# Substitutions in a nanobody designed against acylphosphatase

The target was acylphosphatase from Spirabiliibacterium.

Target sequence: MTLTTQFTVFGRVQGVGFRYFTWQKAMQLGLLGTVRNLSDGSVLIIARGTQTQLDTLSQWLKAGGPRSARIDTLQEHPFTGEFPFQTFKIT

Starting nanobody, numbered sequentially along the chain: QVQLQESGGGLVQAGGSLRLSCAASGTTLPIEVMGWYRQAPGKEREFVATISFSGLEFYADSVKGRFTISRDNAKNTVYLQMNSLKPEDTAVYYCAVLIDVNPRLRIYIRYWGQGTQVTVSS

Predicted starting complex, target first:
């Protein structure tokens, strides 16, 4: 069974390679979806996969994500919008 | 309101061991993740280890096999057993906790301790 989860991360998360390392992690896990910078300085991640794959990504973010970033606040919830992604990509 | 009390730092010779503790108080909200980060002089703060409420552990590559993280959920306390210490482990060690501050909206905020010095002499 596949699930789709939205993560919004706040902190020092833009301009520090965060999207690249998130893409790398998502590809290693086998997730589909996207990561992108938002205009408020946060980063949006929409990821689809198994519960185990999504839990692994969630725990990685909760642990702080990539070494070069600092995640101060994390929000996560189910995503119900359009999902046009056949791979994981940076947008 | 959230308070973190770190202890267990100090001076130790290379090859020795230390055990850090950090007790969280001032909240009734769930503490999702507890962990340790460190900062050496002139370097960025770096991840060391975390442990989730359910016991899922995560370690930096540089400490795997030498450090063990654990938590006591009844006491809201996290521990870091540091074995086979090396001079490059010298740093201020910071406790951090990730608290679910709005379970309905699943919003998690990280809180930091004041740090405890660990010094490993050669």
């Amino acid at each position: 069974m596949t699930l789709t989860t939205q993560f919004t991360v706040f902190g020092r998360v833009q301009g520090v390679g965060f999207r690249y390392f998130t893409w790398q992690k998502a590809m290693q896990l086998g997730l589909l979806g996207t990561v992108r910078n938002l205009s408020d300085g946060s980063v949006l991640i929409i990821a689809r996969g198994t519960q185990t794959q999504l839990d692994t990504l969630s725990q990685w973010l909760k642990a702080g994500g990539p070494r070069s970033a600092r995640i101060d606040t994390l929000q996560e919830h189910p995503f119900t919008g359009e999902f046009p992604f056949q791979t994981f990509k940076i947008t | 309101q959230v308070q973190l009390q770190e202890s267990g730092g100090g001076l130790v010779q290379a090859g020795g061991s230390l055990r850090l503790s950090c007790a969280a108080s001032g909240t009734t909200l769930p503490i999702e993740v507890m962990g340790w980060y460190r900062q050496a002089p002139g370097k960025e703060r770096e991840f060391v280890a975390t442990i989730s409420f359910s016991g899922l552990e995560f370690y930096a590559d540089s400490v795997k096999g030498r450090f063990t993280i654990s938590r006591d959920n009844a006491k809201n306390t996290v521990y870091l057993q540091m074995n086979s210490l090396k001079p490059e482990d010298t740093a201020v060690y910071y406790c951090a906790v990730l608290i679910d501050v709005n379970p309905r909206l699943r919003i998690y905020i990280r809180y930091w301790g004041q740090g405890t010095q660990v010094t490993v002499s050669s």

Every structure and binding outcome described here was predicted by computation rather than measured.

## Leu105 to Trp and Arg106 to Pro

In the binder's CDR3, Leu105 only grazed target Gln75 and Glu76, while Arg106 lay against Glu76, forming a salt bridge and a backbone hydrogen bond with it. Predicted affinity after these substitutions turned out far lower than for the starting design, which remained the parent. The candidate could not be placed reliably on the target. Proline lacks both a charge and a backbone NH, so it may have disrupted the pairing, though the tryptophan could have contributed.

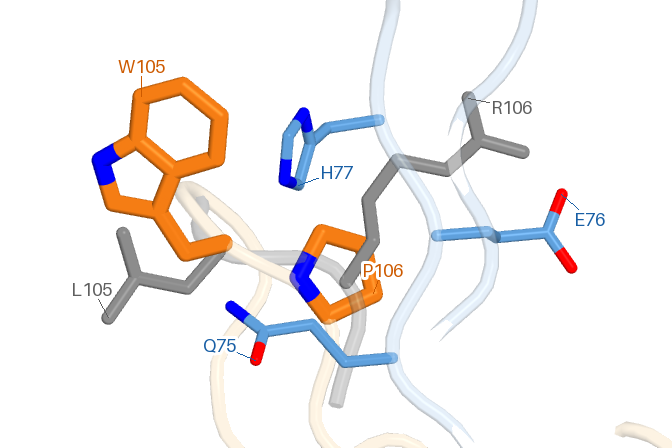
Arg106 to Pro and Leu105 to Trp, laid onto the parent's pose near target Gln75, Glu76 and His77, with old side chains gray, new ones orange and target residues blue. The close-ups each come from a single predicted structure, whose polar contacts are dashed; the text follows the consensus of the predictions, so the two can differ.

## Phe58 to Lys and Tyr108 to Leu

Phe58 in CDR2 rested on Ala63 of a target helix. Tyr108 in CDR3 lay against target Lys62, Leu74 and Glu76 and paired with the Leu74 backbone. The predicted verdict on binding was strongly unfavorable, and the parent was kept. No dependable pose emerged. Losing a ring that spanned helix and strand was a plausible cause, but its effect could not be separated from the new lysine's.

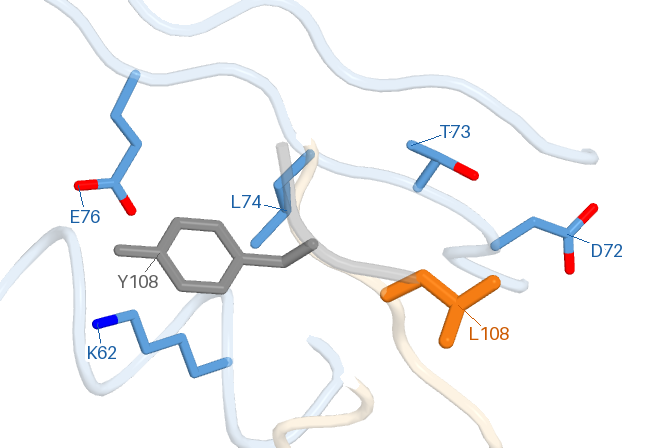
Tyr108 to Leu, with target Lys62, Asp72, Thr73, Leu74 and Glu76.

## Ile109 to Arg

Ile109 in CDR3 made only glancing contact with target Asp72 and Thr73. The binder with arginine here was predicted to outbind the parent and took its place. Arg109 touched the same residues just as lightly, while framework Phe47 settled against target Ala63. A positive charge near Asp72 may have helped, but no salt bridge appeared, and the contacts did not clearly explain the gain.

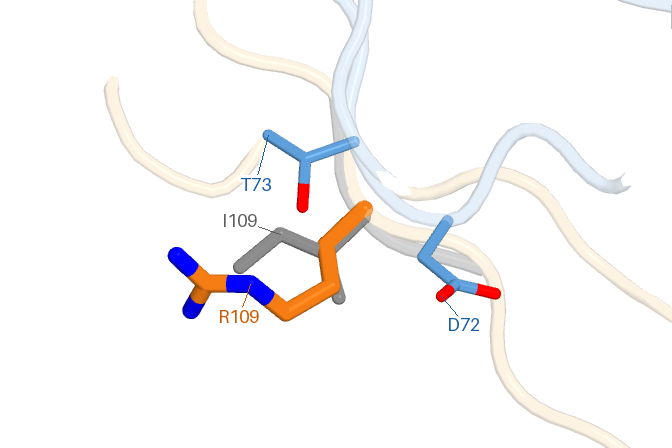
Ile109 to Arg, with target Asp72 and Thr73.

## Leu98 to Phe

Leu98 in CDR3 sat against target Lys62. Phenylalanine at this position sent predicted binding far below the parent's and was dropped. The ring reached target Ile71 as well as Lys62, but binder Arg110 lost its hydrogen bond to the Lys62 backbone, and binder Glu46 its salt bridge with target Arg67. The extra bulk probably crowded a space that leucine already suited.

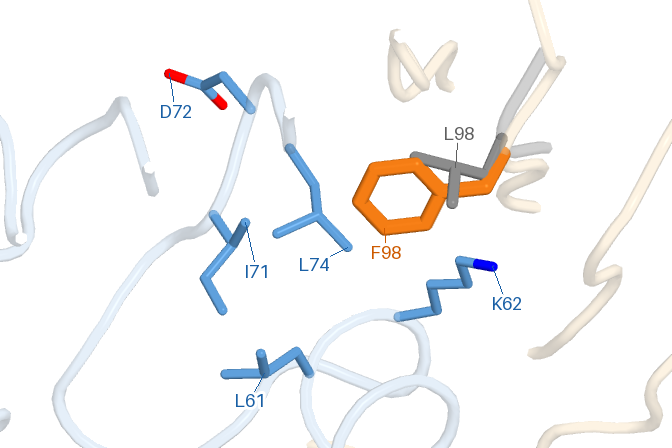
Leu98 to Phe, with target Leu61, Lys62, Ile71, Asp72 and Leu74.

## Arg106 to Tyr

Arg106 engaged target Glu76 through its backbone, its packing and its charge. Tyrosine was predicted to leave the binder much less able to bind, so arginine stayed. Backbone pairing and packing survived, but the salt bridge did not. Elsewhere in the binder, Tyr108 gained a hydrogen bond to target Lys62 and Phe47 left target Ala63. A neutral ring was probably a poor replacement for a flexible, positive side chain beside a glutamate.

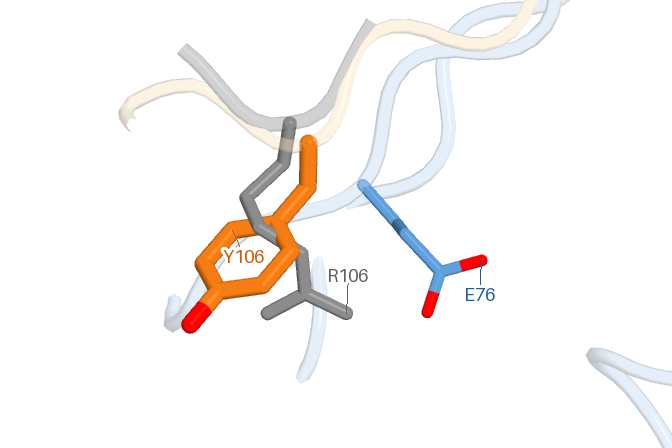
Arg106 to Tyr, with target Glu76.

## Thr50 to Asn

Thr50 in CDR2 nestled against target Ala63. The asparagine candidate was expected to bind less tightly than the parent and was set aside. Asn50 only brushed target Lys62 and Ala63. Its longer, more polar side chain may have fitted poorly beside the alanine's methyl group.

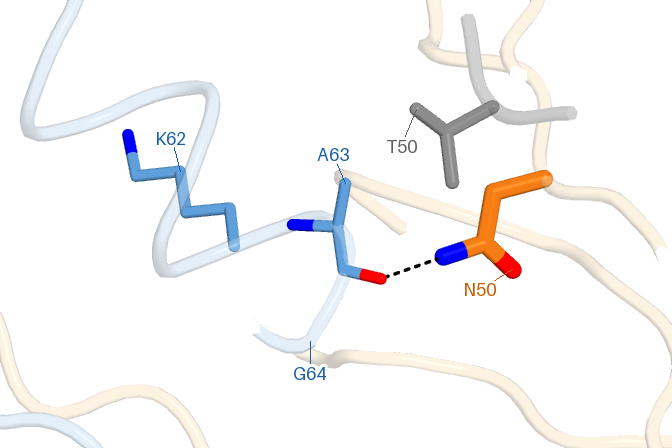
Thr50 to Asn, with target Lys62, Ala63 and Gly64.

## Leu105 to Asn

Leu105 lay at the fringe of the interface, skimming target Gln75 and Glu76. Computed affinity with asparagine came out essentially unchanged, and the parent stood. Asn105 grazed only Glu76, and the salt bridge from binder Glu46 to target Arg67 disappeared. Neither that bridge nor the leucine seemed to contribute much.

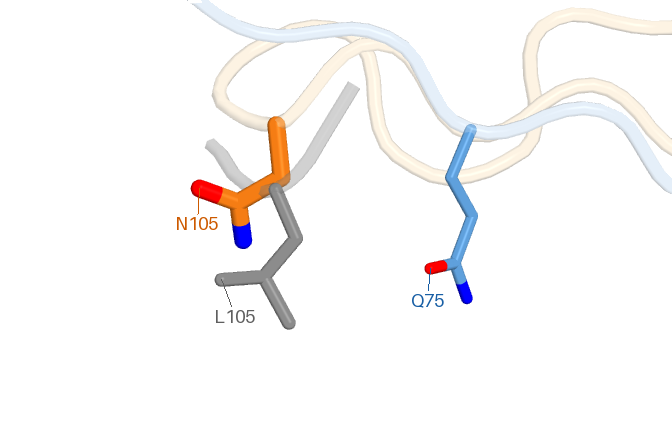
Leu105 to Asn, with target Gln75.

## Asp100 to Leu and Leu105 to Phe

Asp100 in CDR3 had no persistent contact with the target, and Leu105 had only its light touch on Gln75 and Glu76. For this pair the predicted verdict was favorable, and the candidate became the parent, carrying Arg109 forward too.

Leu100 still made no lasting contact, but the Phe105 backbone hydrogen-bonded to target Gln75. Binder Arg106 now leaned on target His77, and binder Tyr108 hydrogen-bonded to target Lys62. The binder's Glu46 and Phe47 lost their respective contacts with Arg67 and Ala63. CDR3 may have seated better along the target strand, though neither substitution could be credited alone.

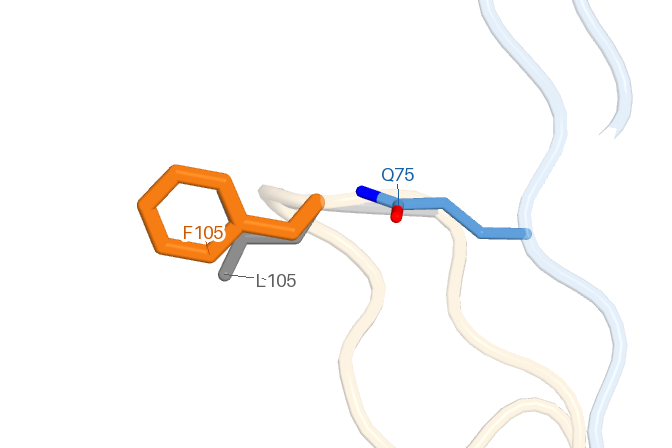
Leu105 to Phe, with target Gln75.

## Arg110 to Asn

Arg110 in CDR3 hydrogen-bonded to the backbones of target Lys62 and Ile71, and lay against Asp72, pairing with its backbone. The binder with asparagine was predicted to underperform the parent and was not retained. Asn110 kept the Ile71 and Asp72 contacts but lost the bond to Lys62. Binder Phe58 and Arg106 also slipped off target Gln59 and His77, respectively. Asparagine was probably too short to link strand and helix.

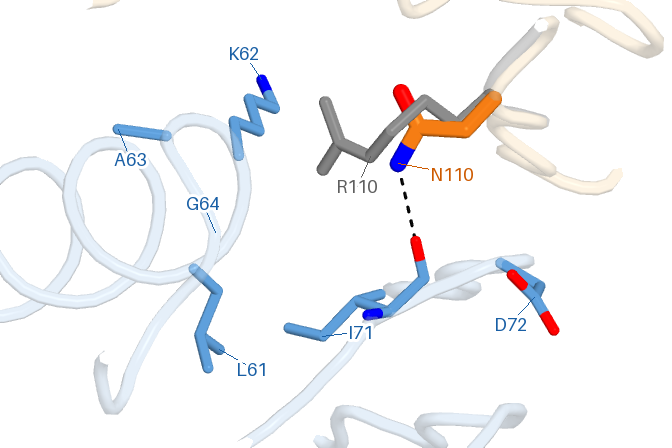
Arg110 to Asn, with target Leu61 to Gly64, Ile71 and Asp72.

## Leu98 to Tyr and Tyr108 to Asn

Binder Leu98 and Tyr108 both pressed against target Lys62, with Tyr108 also hydrogen-bonding to it and contacting Leu74 and Glu76. Together these substitutions took predicted binding sharply down, and the parent was kept. No reliable binding arrangement was found. Crowding at position 98 and lost packing at 108 could each have been responsible.

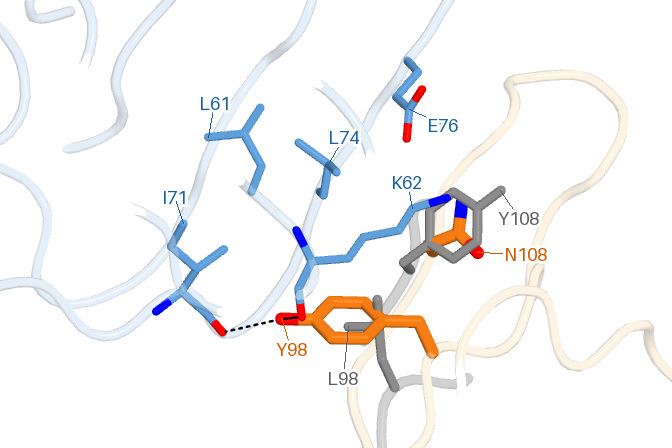
Tyr108 to Asn and Leu98 to Tyr, with target Leu61, Lys62, Ile71, Leu74 and Glu76.

## Leu98 to Tyr and Tyr108 to Ser

This candidate altered the same binder residues flanking target Lys62, with serine at 108. It was predicted to be much less able to bind than the parent and was discarded. Tyr98 touched Lys62 and hydrogen-bonded to the target's Ile71 backbone, while Ser108 kept only the backbone pairing with Leu74. Other contacts shifted: binder Arg110 gained a salt bridge with target Asp72, and binder Glu32 stopped packing against Lys62. The new polar contacts apparently could not offset the disturbed packing.

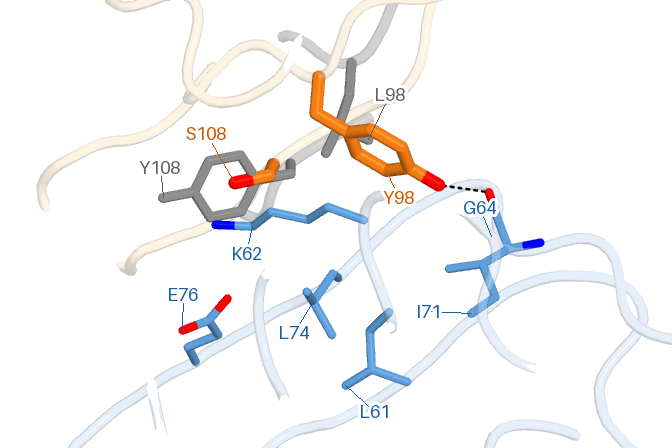
Tyr108 to Ser and Leu98 to Tyr, with target Leu61, Lys62, Gly64, Ile71, Leu74 and Glu76.

## Thr50 to Gly

Binder Thr50 still rested on target Ala63. The glycine candidate was expected to bind about as well as the parent, which stayed in place. Gly50 had no lasting target contact, binder Glu46 regained its salt bridge with target Arg67, and binder Arg106 left target His77. Since removing the side chain was tolerated, asparagine's earlier penalty probably came from an awkward fit rather than the missing threonine.

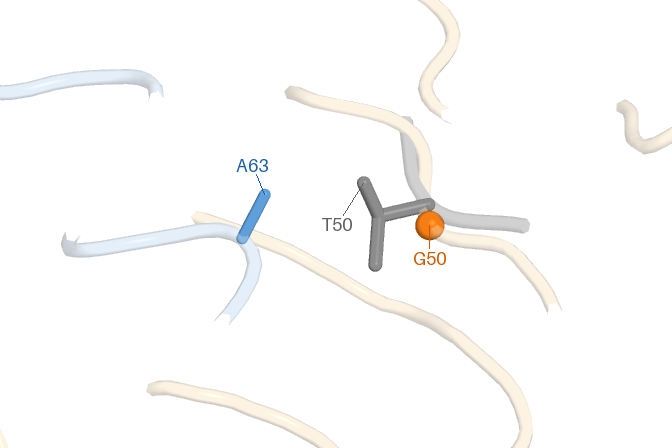
Thr50 to Gly, with target Ala63.

## Ile107 to Pro

Ile107 lay against target Gln75, between CDR3 residues that paired with the target's backbone. Predicted affinity with proline turned out far lower, and isoleucine was retained. The candidate had no trustworthy pose. Proline's ring restricts the backbone and likely distorted the extended shape needed for strand pairing.

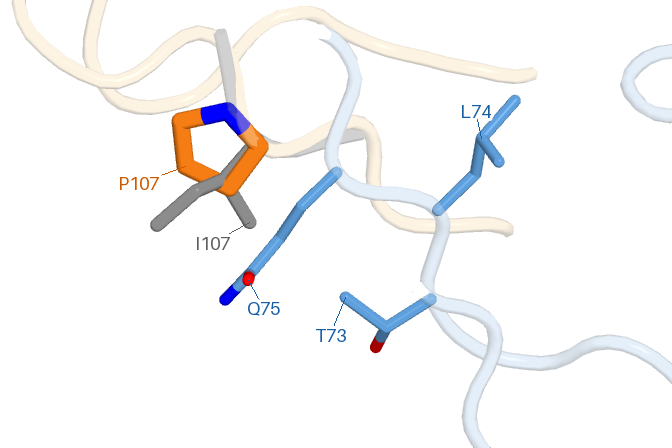
Ile107 to Pro, with target Thr73, Leu74 and Gln75.

## Tyr59 to Phe

The binder's Tyr59, in CDR2, only brushed Arg67 in a target loop. The computed verdict on phenylalanine was neutral, so the parent stood. Phe59 made the same faint contact, while binder Arg106 came off target His77. The tyrosine hydroxyl appeared to add little.

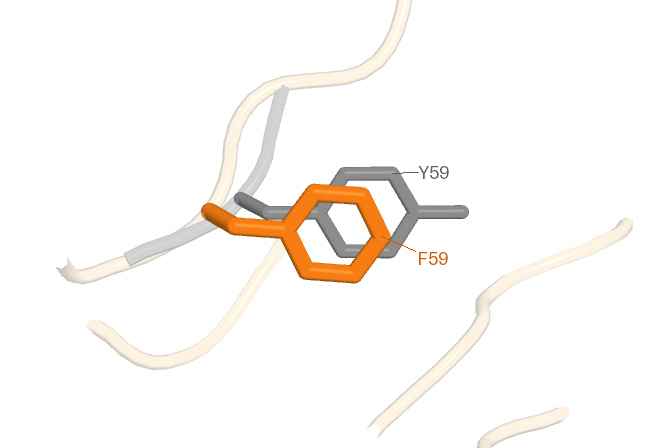
Tyr59 to Phe, with no target residue close enough to be drawn.

## Arg110 to Tyr

Binder Arg110 linked the backbones of target Lys62, Ile71 and Asp72. The binder with tyrosine was predicted to fall far short of the parent and was dropped. Tyr110 hydrogen-bonded to the Lys62 and Gly64 backbones and stayed paired with Asp72, but touched Ile71 without bonding to it. Binder Glu32 and Arg106 lost their respective packing against target Lys62 and His77. Like asparagine, tyrosine could not bond to Lys62 and Ile71 at once, suggesting that arginine's reach and multiple donor groups mattered.

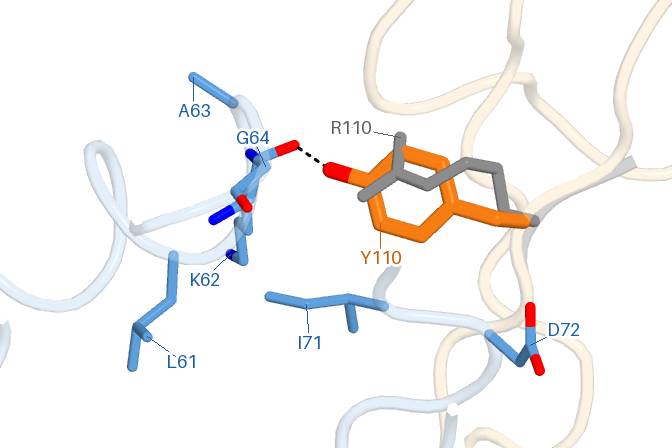
Arg110 to Tyr, with target Leu61 to Gly64, Ile71 and Asp72.

## Leu98 to Lys

Binder Leu98 offered a nonpolar surface to target Lys62. Lysine here brought predicted binding steeply down, leaving the parent in place. No credible pose was obtained. A positive charge so near Lys62 and binder Arg110 was probably repelled. Together with the aromatic substitutions, this suggested a site selective for both size and nonpolar character.

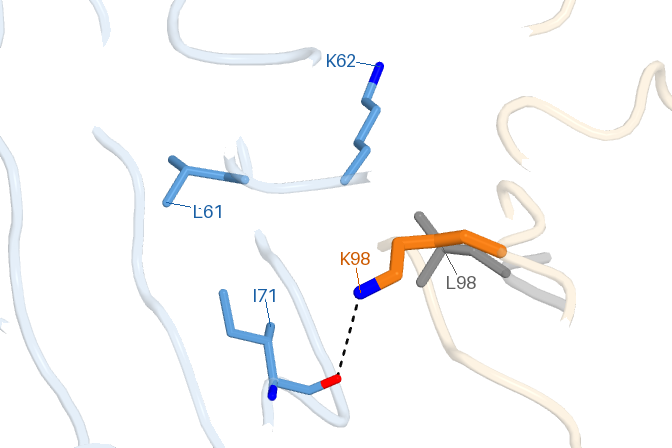
Leu98 to Lys, with target Leu61, Lys62 and Ile71.

## Arg106 to Gly and Tyr108 to Asn

In this parent, Arg106 lay along target Glu76 and His77, and Tyr108 spanned Lys62, Leu74 and Glu76, both also pairing with the strand's backbone. The substitutions were predicted to leave the binder far less able to bind and were not kept. Its position on the target became uncertain. Removing both large side chains likely stripped away much of CDR3's packing, though their separate shares were unknown.

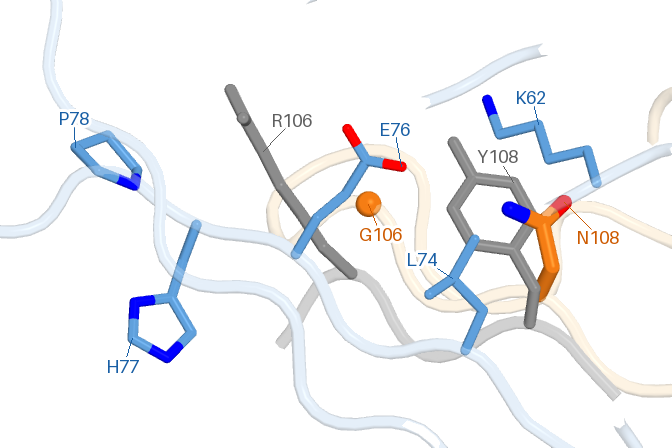
Tyr108 to Asn and Arg106 to Gly, with target Lys62, Leu74, Glu76, His77 and Pro78.

## Phe58 to Thr

Binder Phe58 covered Gln59 and Ala63 on the target helix. The threonine candidate was expected to bind about as tightly as the parent and did not replace it. Thr58 made no persistent contact, and binder Arg106 left target His77. The ring thus seemed dispensable, hinting that the earlier failure of Lys58 with Leu108 arose from the added charge or the loss of Tyr108.

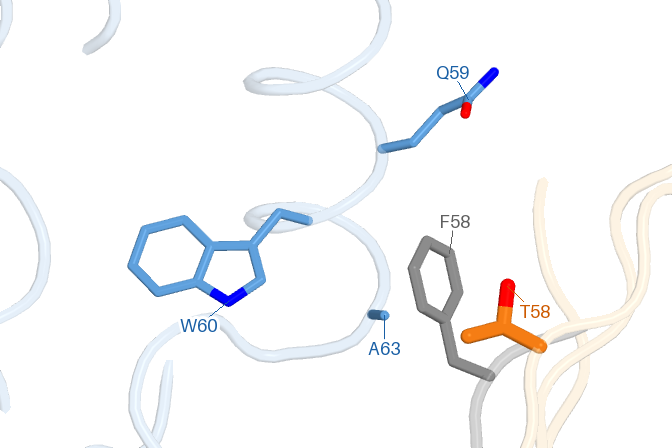
Phe58 to Thr, with target Gln59, Trp60 and Ala63.

## The resulting design and what the target wants

The best design carried Asp100 to Leu, Leu105 to Phe and Ile109 to Arg. It had a confidently modelled interface and was predicted to bind far better than the starting nanobody.

Final sequence: QVQLQESGGGLVQAGGSLRLSCAASGTTLPIEVMGWYRQAPGKEREFVATISFSGLEFYADSVKGRFTISRDNAKNTVYLQMNSLKPEDTAVYYCAVLILVNPRFRIYRRYWGQGTQVTVSS

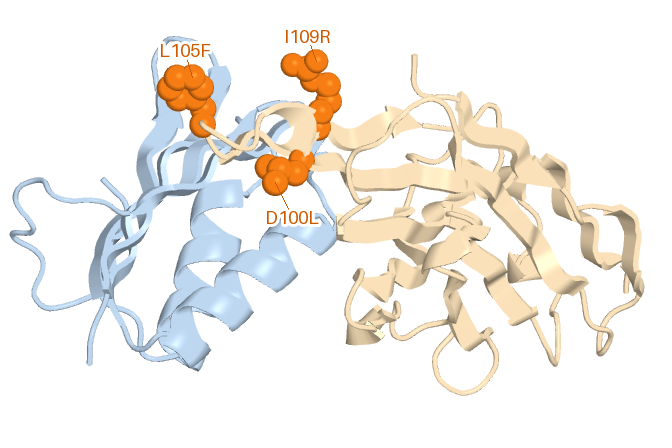
The whole final complex, with the target pale blue, the binder pale orange and side chains that differ from the start as orange spheres.

The predictions favored an extended CDR3 paired with the target strand from Asp72 to Glu76, with side chains reaching across to Lys62 on the helix. In the binder, they favored a moderately sized, nonpolar leucine at 98, arginine at 106 beside target Glu76, and arginine at 110 to bond to the target's Lys62 and Ile71 backbones. Isoleucine at 107 suited the strand pairing. Tyrosine at 108 also appeared important, although it was never changed alone. Arg109 and the pair Leu100 and Phe105 improved predicted binding despite little direct side-chain contact.

CDR2 was more forgiving, accepting Gly50, Thr58 or Phe59 with little predicted change, though not Asn50. The predictions argued against proline in the paired stretch, a ring or positive charge at 98, replacing the arginine at 106 or 110, and shrinking Tyr108.